# Reshaping a minibinder against an AA1-like domain

A tryptophan on a beta strand marks the binding site on the target, an AA1-like domain-containing protein from Xylariales. The binder is a helical miniprotein of 83 residues. All structures and binding effects here are inferred by computation, not measured.

Target sequence: MFFKLLTLAAATTAATIPRDALVPSAEYIWQVTSWQAGLSHGNPEAPITAWYAFSISAAEFGDNSSHIPAFAARCTGDADGRPLSSNLSSCSFETTGSASESIVSARVLPNDEFSQAHIAVYYVLHSDDETKTTRNFTVTIVEDWARERPPHNFTVKPDEVEI

Starting binder: MFEELYEYARQYGEQFYSQFTEEEKEELEKILEKFLETGELEEILEKFYEFLKKLGIEGLSKIVITNMFWDLFYYFLYRKEQQ

The two are predicted to dock like this:
Amino acid sequence: MFFKLLTLAAATTAATIPRDALVPSAEYIWQVTSWQAGLSHGNPEAPITAWYAFSISAAEFGDNSSHIPAFAARCTGDADGRPLSSNLSSCSFETTGSASESIVSARVLPNDEFSQAHIAVYYVLHSDDETKTTRNFTVTIVEDWARERPPHNFTVKPDEVEI
Amino acid sequence: MFEELYEYARQYGEQFYSQFTEEEKEELEKILEKFLETGELEEILEKFYEFLKKLGIEGLSKIVITNMFWDLFYYFLYRKEQQ
């Protein structure tokens, strides 16, 4: 009986009618927690720099044929230059004992708009199963550098990409 | 001129300071007061690094950490002058 409300409410411009409102389902999403970021300058003659610190995690997803293990990682880094950007920096896995050779990393992407961070996060998954495949997931987090009071928590939806 | 430093402090130091809890602000104030008293930059930067580490902010370059410290210290001076 209640399922009919969701089909109409989701018809407007920003939302699709989610299939999971009618059946149990899940999307592959990443949780960002304890987001902290900012610009720093030090003195009027120093270059402007930026920094970020956040946790990012995902629940286990998929079935035997397309399994993605859970992960949790802490990402920190800094950036400089004009536009602000950085090289790739490895994130630290928070130990759960499951993701053996997989890597999470992040960088600040060059962006002309000084008010927002564009931080790419990459998850390279090396499957331990019989396929021995490598899968690549990425998202770009777009958030204001000057964020009011933590904790700031949100979700992002990664894309799987081909190398 | 202090007026330029206060505008600068408001832009960077205030924004960063506003991210802290009241307990974190209290700890930071102790570090800044000690620097005001002693002027021992290297010692204070070590305390500031440990403060950031407790917040889960580690692995940053020394240049960025030093910039963060000065932003907060100039904002701290601004706040004391407003009292």

The tryptophan, target Trp51, meets binder Phe16, Ile57, Leu60, Val64 and Met68. A binder loop makes backbone hydrogen bonds to target Arg74, Thr76 and Asp78, while helices 1 and 4 contact the target's His41 to Pro44 loop. Below, residues are the binder's unless labelled as the target's, and the incumbent is the best design so far.

## Design 1: Gly56 to Gln, Leu60 to Ser

Per the model, changing Gly56 to Gln and Leu60 to Ser probably impairs recognition. Within the loop, Gln56 keeps the backbone bond to target Arg74 and adds packing. Ser60, however, only grazes target Trp51 and Gly77, which leucine covers. Lost hydrophobic contact is a plausible cause, and the start remains the incumbent.

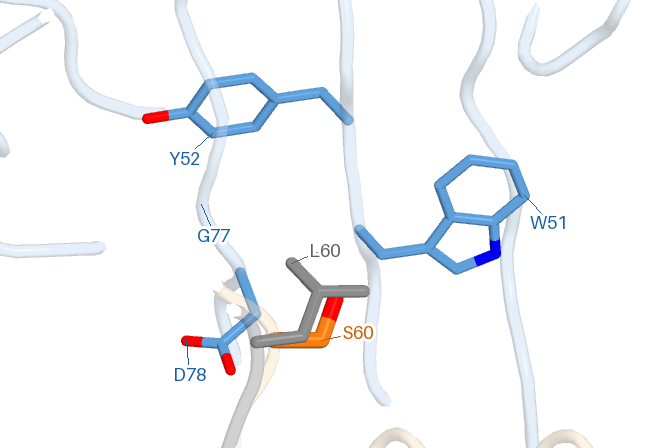
Leu60 to Ser near target Trp51, Gly77 and Asp78, with the old side chain gray, the new orange and target residues blue. Only one of the repeated predictions is pictured each time, with dashes for its possible hydrogen bonds; some don't hold up in repeat predictions, and the text doesn't count them.

## Design 2: Val64 to Thr

After Val64 to Thr, the binder is predicted to hold the target more tightly than the incumbent does. This helix 4 position still rests against target Thr49, Trp51 and Asp78, and now hydrogen bonds to that aspartate. Threonine apparently supplies a useful hydroxyl while preserving valine's branched shape. The change carries forward.

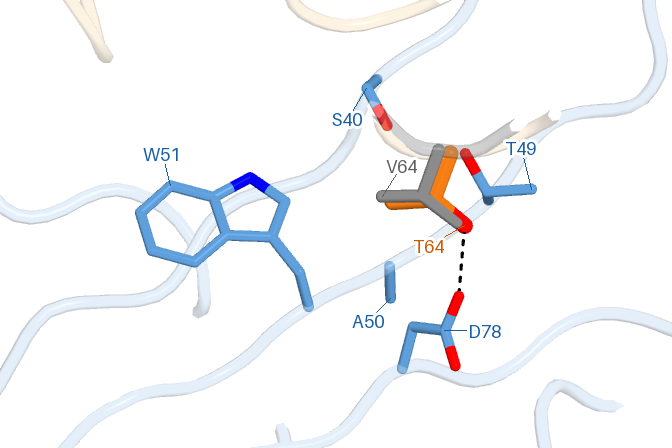
Val64 to Thr beside target Thr49, Trp51 and Asp78.

## Design 3: Ser18 to Val

Helix 1 is changed by Ser18 to Val, with no net effect on computed binding. Serine only brushes target Arg147, and valine is similarly marginal near target Arg147 and Arg149. Serine stays.

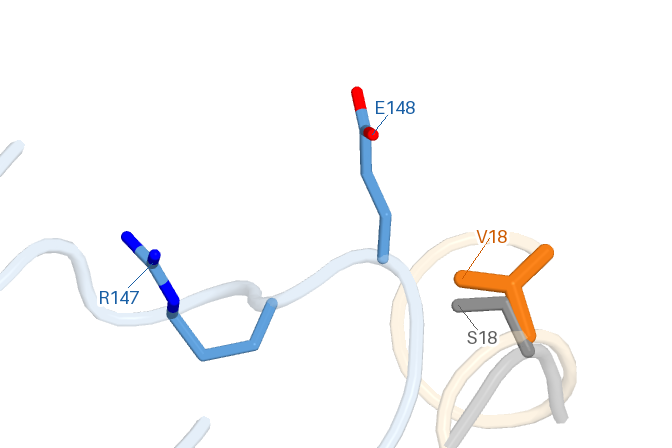
Ser18 to Val near target Arg147 and Glu148.

## Design 4: Phe20 to Val, Leu60 to Ile

For Phe20 to Val with Leu60 to Ile, the computed verdict is strongly detrimental. Loop position 20 has no stable target contact either way. Ile60 retains target Gly77 and Asp78 but loses target Trp51, perhaps because it branches closer to the backbone. Phe16 also leaves that ring, and Tyr12 leaves target Leu39. Either change could be responsible, and neither is kept.

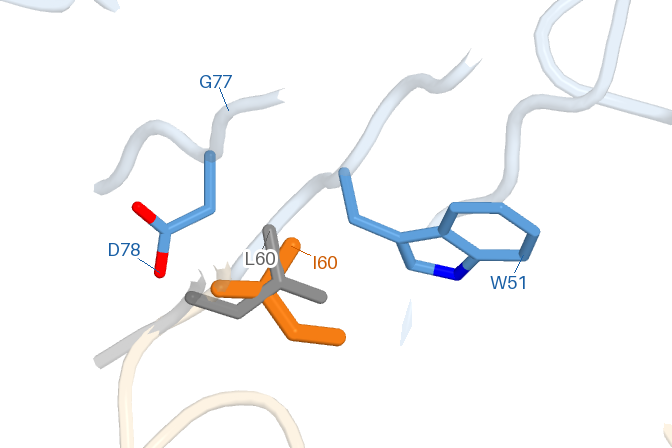
Leu60 to Ile with target Trp51, Gly77 and Asp78.

## Design 5: Leu5 to Lys, Ala9 to Ser, Ser61 to Lys

Placed in the incumbent, Leu5 to Lys, Ala9 to Ser and Ser61 to Lys shift predicted binding favorably. Two helix 1 positions lacking stable contacts in the incumbent now engage: Lys5 lies against target Pro44, and Ser9 hydrogen bonds to the backbone of target Gly42. In the loop, Lys61 trades serine's side-chain bond to target Asp78 for packing, keeping the backbone bond. All three carry forward, their individual contributions unresolved.

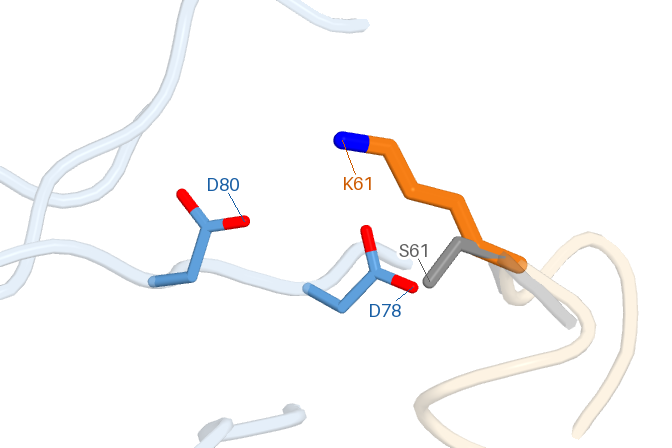
Ser61 to Lys near target Asp78 and Asp80.

## Design 6: Thr64 to Asn, Asn67 to Leu

Per the model, Thr64 to Asn with Asn67 to Leu probably impairs recognition severely. Asn64 hydrogen bonds to target Thr49 and Asp78 but leaves target Trp51. One helical turn along, leucine cannot make Asn67's bonds to target Thr49 and the backbone of target His41 and Pro47. The pair seems to misplace both polar and nonpolar groups, and is dropped.

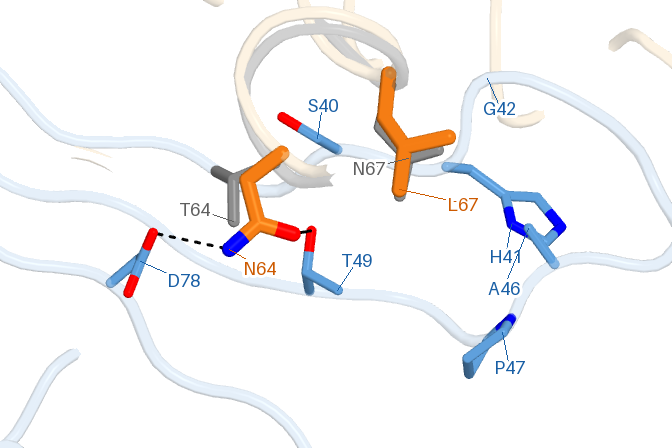
Thr64 to Asn and Asn67 to Leu among target His41, Pro47, Thr49 and Asp78.

## Design 7: Ile57 to Gln, Thr64 to Asn

After Ile57 to Gln and Thr64 to Asn, the binder is expected to hold on far more loosely. It cannot be placed reliably, so its new contacts are unknown. In the incumbent, both Ile57 in the loop and Thr64 touch target Trp51, suggesting that two amides suit this nonpolar surface poorly. The incumbent stands.

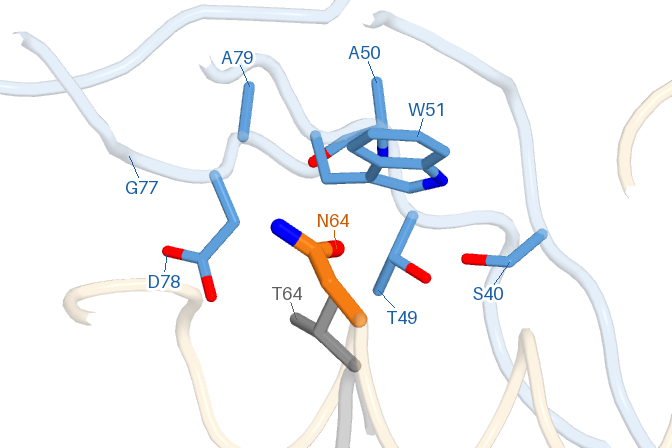
Thr64 to Asn, laid onto the earlier design's pose, near target Thr49, Trp51 and Asp78.

## Design 8: Thr64 to His, Asn67 to Leu

Helix 4 is changed by Thr64 to His and Asn67 to Leu. What follows is a large predicted impairment. His64 hydrogen bonds to target Asp78 and Asp80, yet both it and Leu60 lose target Trp51. Leu67 again gives up asparagine's hydrogen bonds. The added polar contact apparently cannot offset these losses, and both changes are discarded.

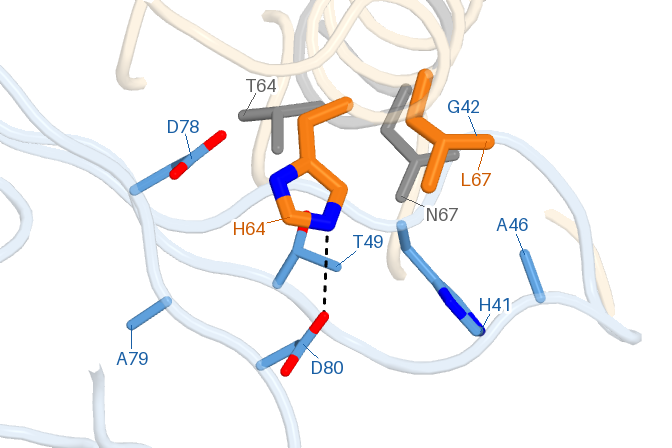
Thr64 to His and Asn67 to Leu with target His41, Thr49, Asp78 and Asp80.

## Design 9: Glu58 to Lys, Asp71 to Glu

The model judges Glu58 to Lys with Asp71 to Glu highly detrimental. Lys58 preserves the loop's backbone bond to target Thr76. On helix 4, Asp71 bonds to the backbone of target His41 and Gly42, whereas Glu71 keeps only the first, possibly because it is too long. Tyr12 also loses target His41, although Lys61 gains a salt bridge to target Asp80. Neither change is retained.

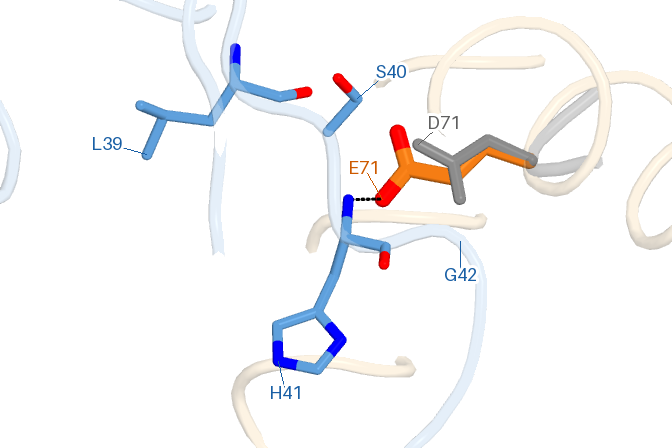
Asp71 to Glu beside target Ser40, His41 and Gly42.

## Design 10: Gln15 to His, Glu58 to Pro, Leu60 to Ile

Introducing Gln15 to His, Glu58 to Pro and Leu60 to Ile shifts modelled binding unfavorably. On helix 1, His15 largely loses glutamine's contact with target Ala146. Pro58 keeps the backbone bond to target Thr76 and adds packing. Ile60 again misses target Trp51, supporting a preference for leucine without isolating it. The incumbent is unchanged.

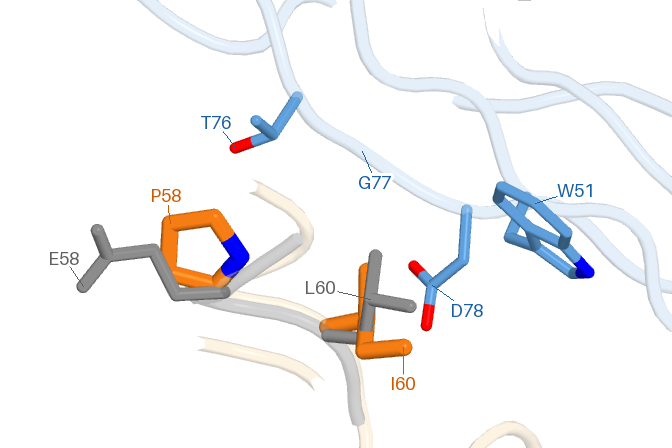
Leu60 to Ile and Glu58 to Pro near target Trp51, Thr76, Gly77 and Asp78.

## Design 11: Phe16 to Ile, Asn67 to Gln, Met68 to Gln

According to the model, Phe16 to Ile, Asn67 to Gln and Met68 to Gln probably weaken recognition greatly. The contacts explain little: Ile16 and Gln68 still touch target Trp51, and Gln67 retains asparagine's partners. Smaller or more polar neighbors may bury the ring less well, and losses elsewhere include Thr64's packing against target Thr49. All three are dropped.

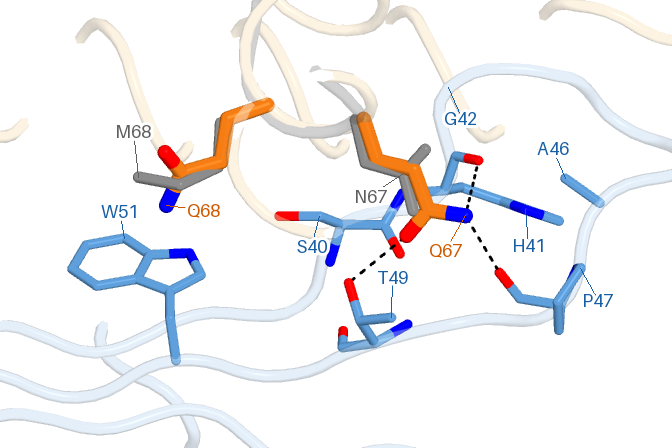
Asn67 to Gln and Met68 to Gln with target His41, Pro47, Thr49 and Trp51.

## Design 12: Ser18 to Asn, Ile63 to Leu

After Ser18 to Asn and Ile63 to Leu, the predicted grip is tighter than the incumbent's. Asn18 remains peripheral, just skimming target Arg149. On helix 4, Ile63 has no persistent target contact, but Leu63 settles against target Pro47 and Thr49. This added packing is a plausible explanation, though it is not tested alone. Both changes carry forward.

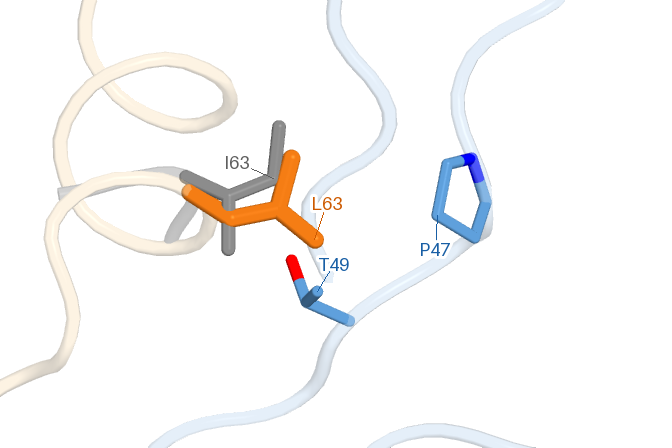
Ile63 to Leu beside target Pro47 and Thr49.

## Design 13: Gln19 to Phe, Lys61 to Ser, Trp70 to Tyr

The binder is changed by Gln19 to Phe, Lys61 to Ser and Trp70 to Tyr. No net effect on binding is predicted. On helix 1, Phe19 keeps target Arg147 and Pro150 and adds target Trp51, Glu148 and Arg149. Ser61 restores its side-chain bond to target Asp78, and Tyr70 on helix 4 reaches target Asn43 as well as Gly42. The extra contacts bring no evident gain, so the incumbent stays.

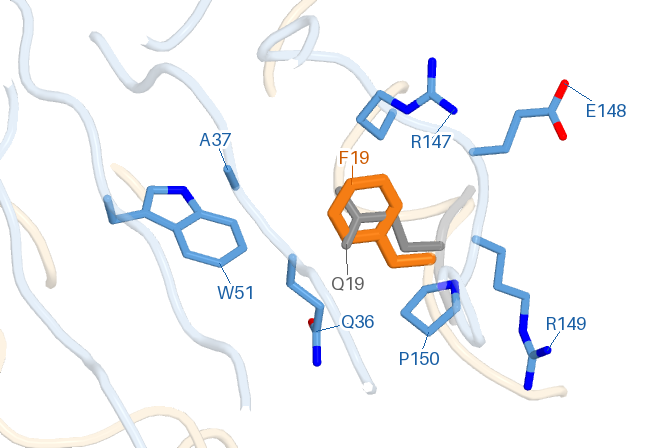
Gln19 to Phe among target Trp51, Arg147, Glu148, Arg149 and Pro150.

## Design 14: Tyr6 to Leu, Tyr12 to Leu, Thr64 to Leu

With Tyr6, Tyr12 and Thr64 each changed to Leu, the computed verdict is sharply detrimental. No trustworthy arrangement of the complex emerges. In the incumbent's helix 1, Tyr6 touches target Pro44 and Tyr12 spans target Leu39, Ser40 and His41. Removing both rings and Thr64's hydroxyl may undermine several anchors at once. The design is set aside.

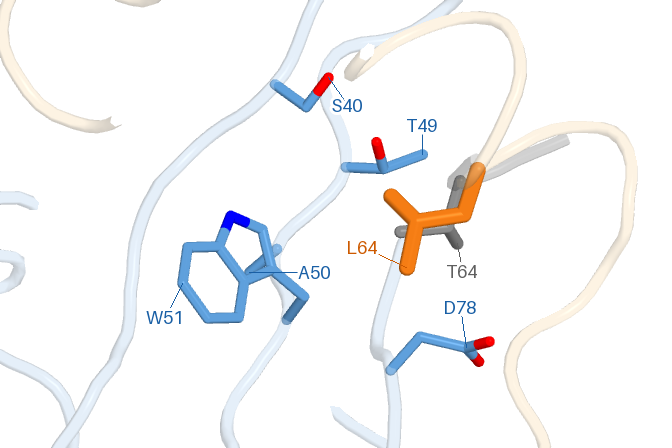
Thr64 to Leu near target Thr49, Trp51 and Asp78.

## Design 15: Trp70 to Gly

Trp70 to Gly, placed in the incumbent, leaves predicted binding about where it was. Packing against target Gly42 nearly vanishes, while Asn67 gains a backbone bond to that residue and loses its bond to target His41. The large ring seems to contribute little, but the incumbent is retained.

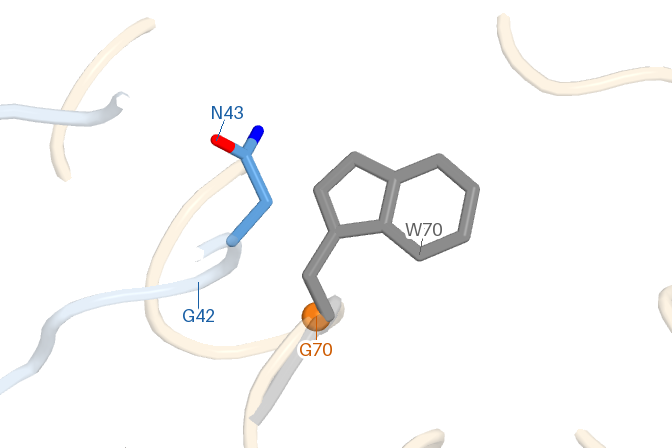
Trp70 to Gly beside target Gly42 and Asn43.

## What this target wants

Design 12 is the overall best, with predicted binding far better than the start's. It carries Leu5 to Lys, Ala9 to Ser, Ser18 to Asn, Ser61 to Lys, Ile63 to Leu and Val64 to Thr.

Final binder: MFEEKYEYSRQYGEQFYNQFTEEEKEELEKILEKFLETGELEEILEKFYEFLKKLGIEGLKKLTITNMFWDLFYYFLYRKEQQ

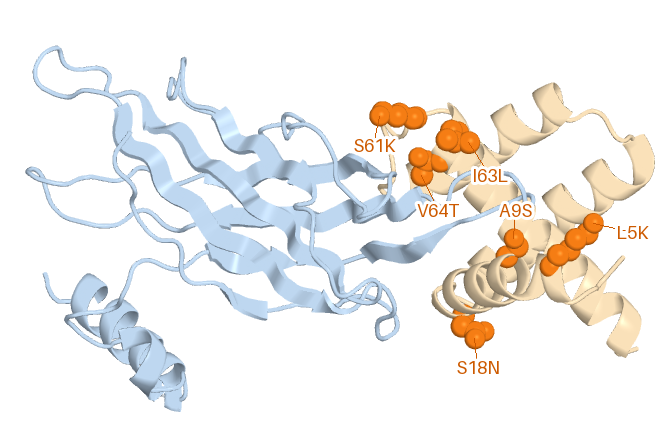
The final complex, with the target pale blue, the binder pale orange and side chains that differ from the start as orange spheres.

The predictions favor hydrophobic cover for target Trp51 from Phe16, Ile57, Leu60 and Met68, with Leu63 against target Pro47 and Thr49. At position 64 they favor threonine, which touches the tryptophan while hydrogen bonding to target Asp78. That is the only gain traced to a single change, so the other preferences are less certain.

Around the target's His41 loop, the favored pattern is short polar side chains that bond to backbone (Ser9, Asn67 and Asp71), supported by aromatic Tyr6 and Tyr12. Positions 18 and 70 appear tolerant, as may 19 and 61.

The predictions argue against polar replacements in the hydrophobic cluster, isoleucine at 60, larger residues at 64, leucine at 67, and longer side chains at 67 or 71.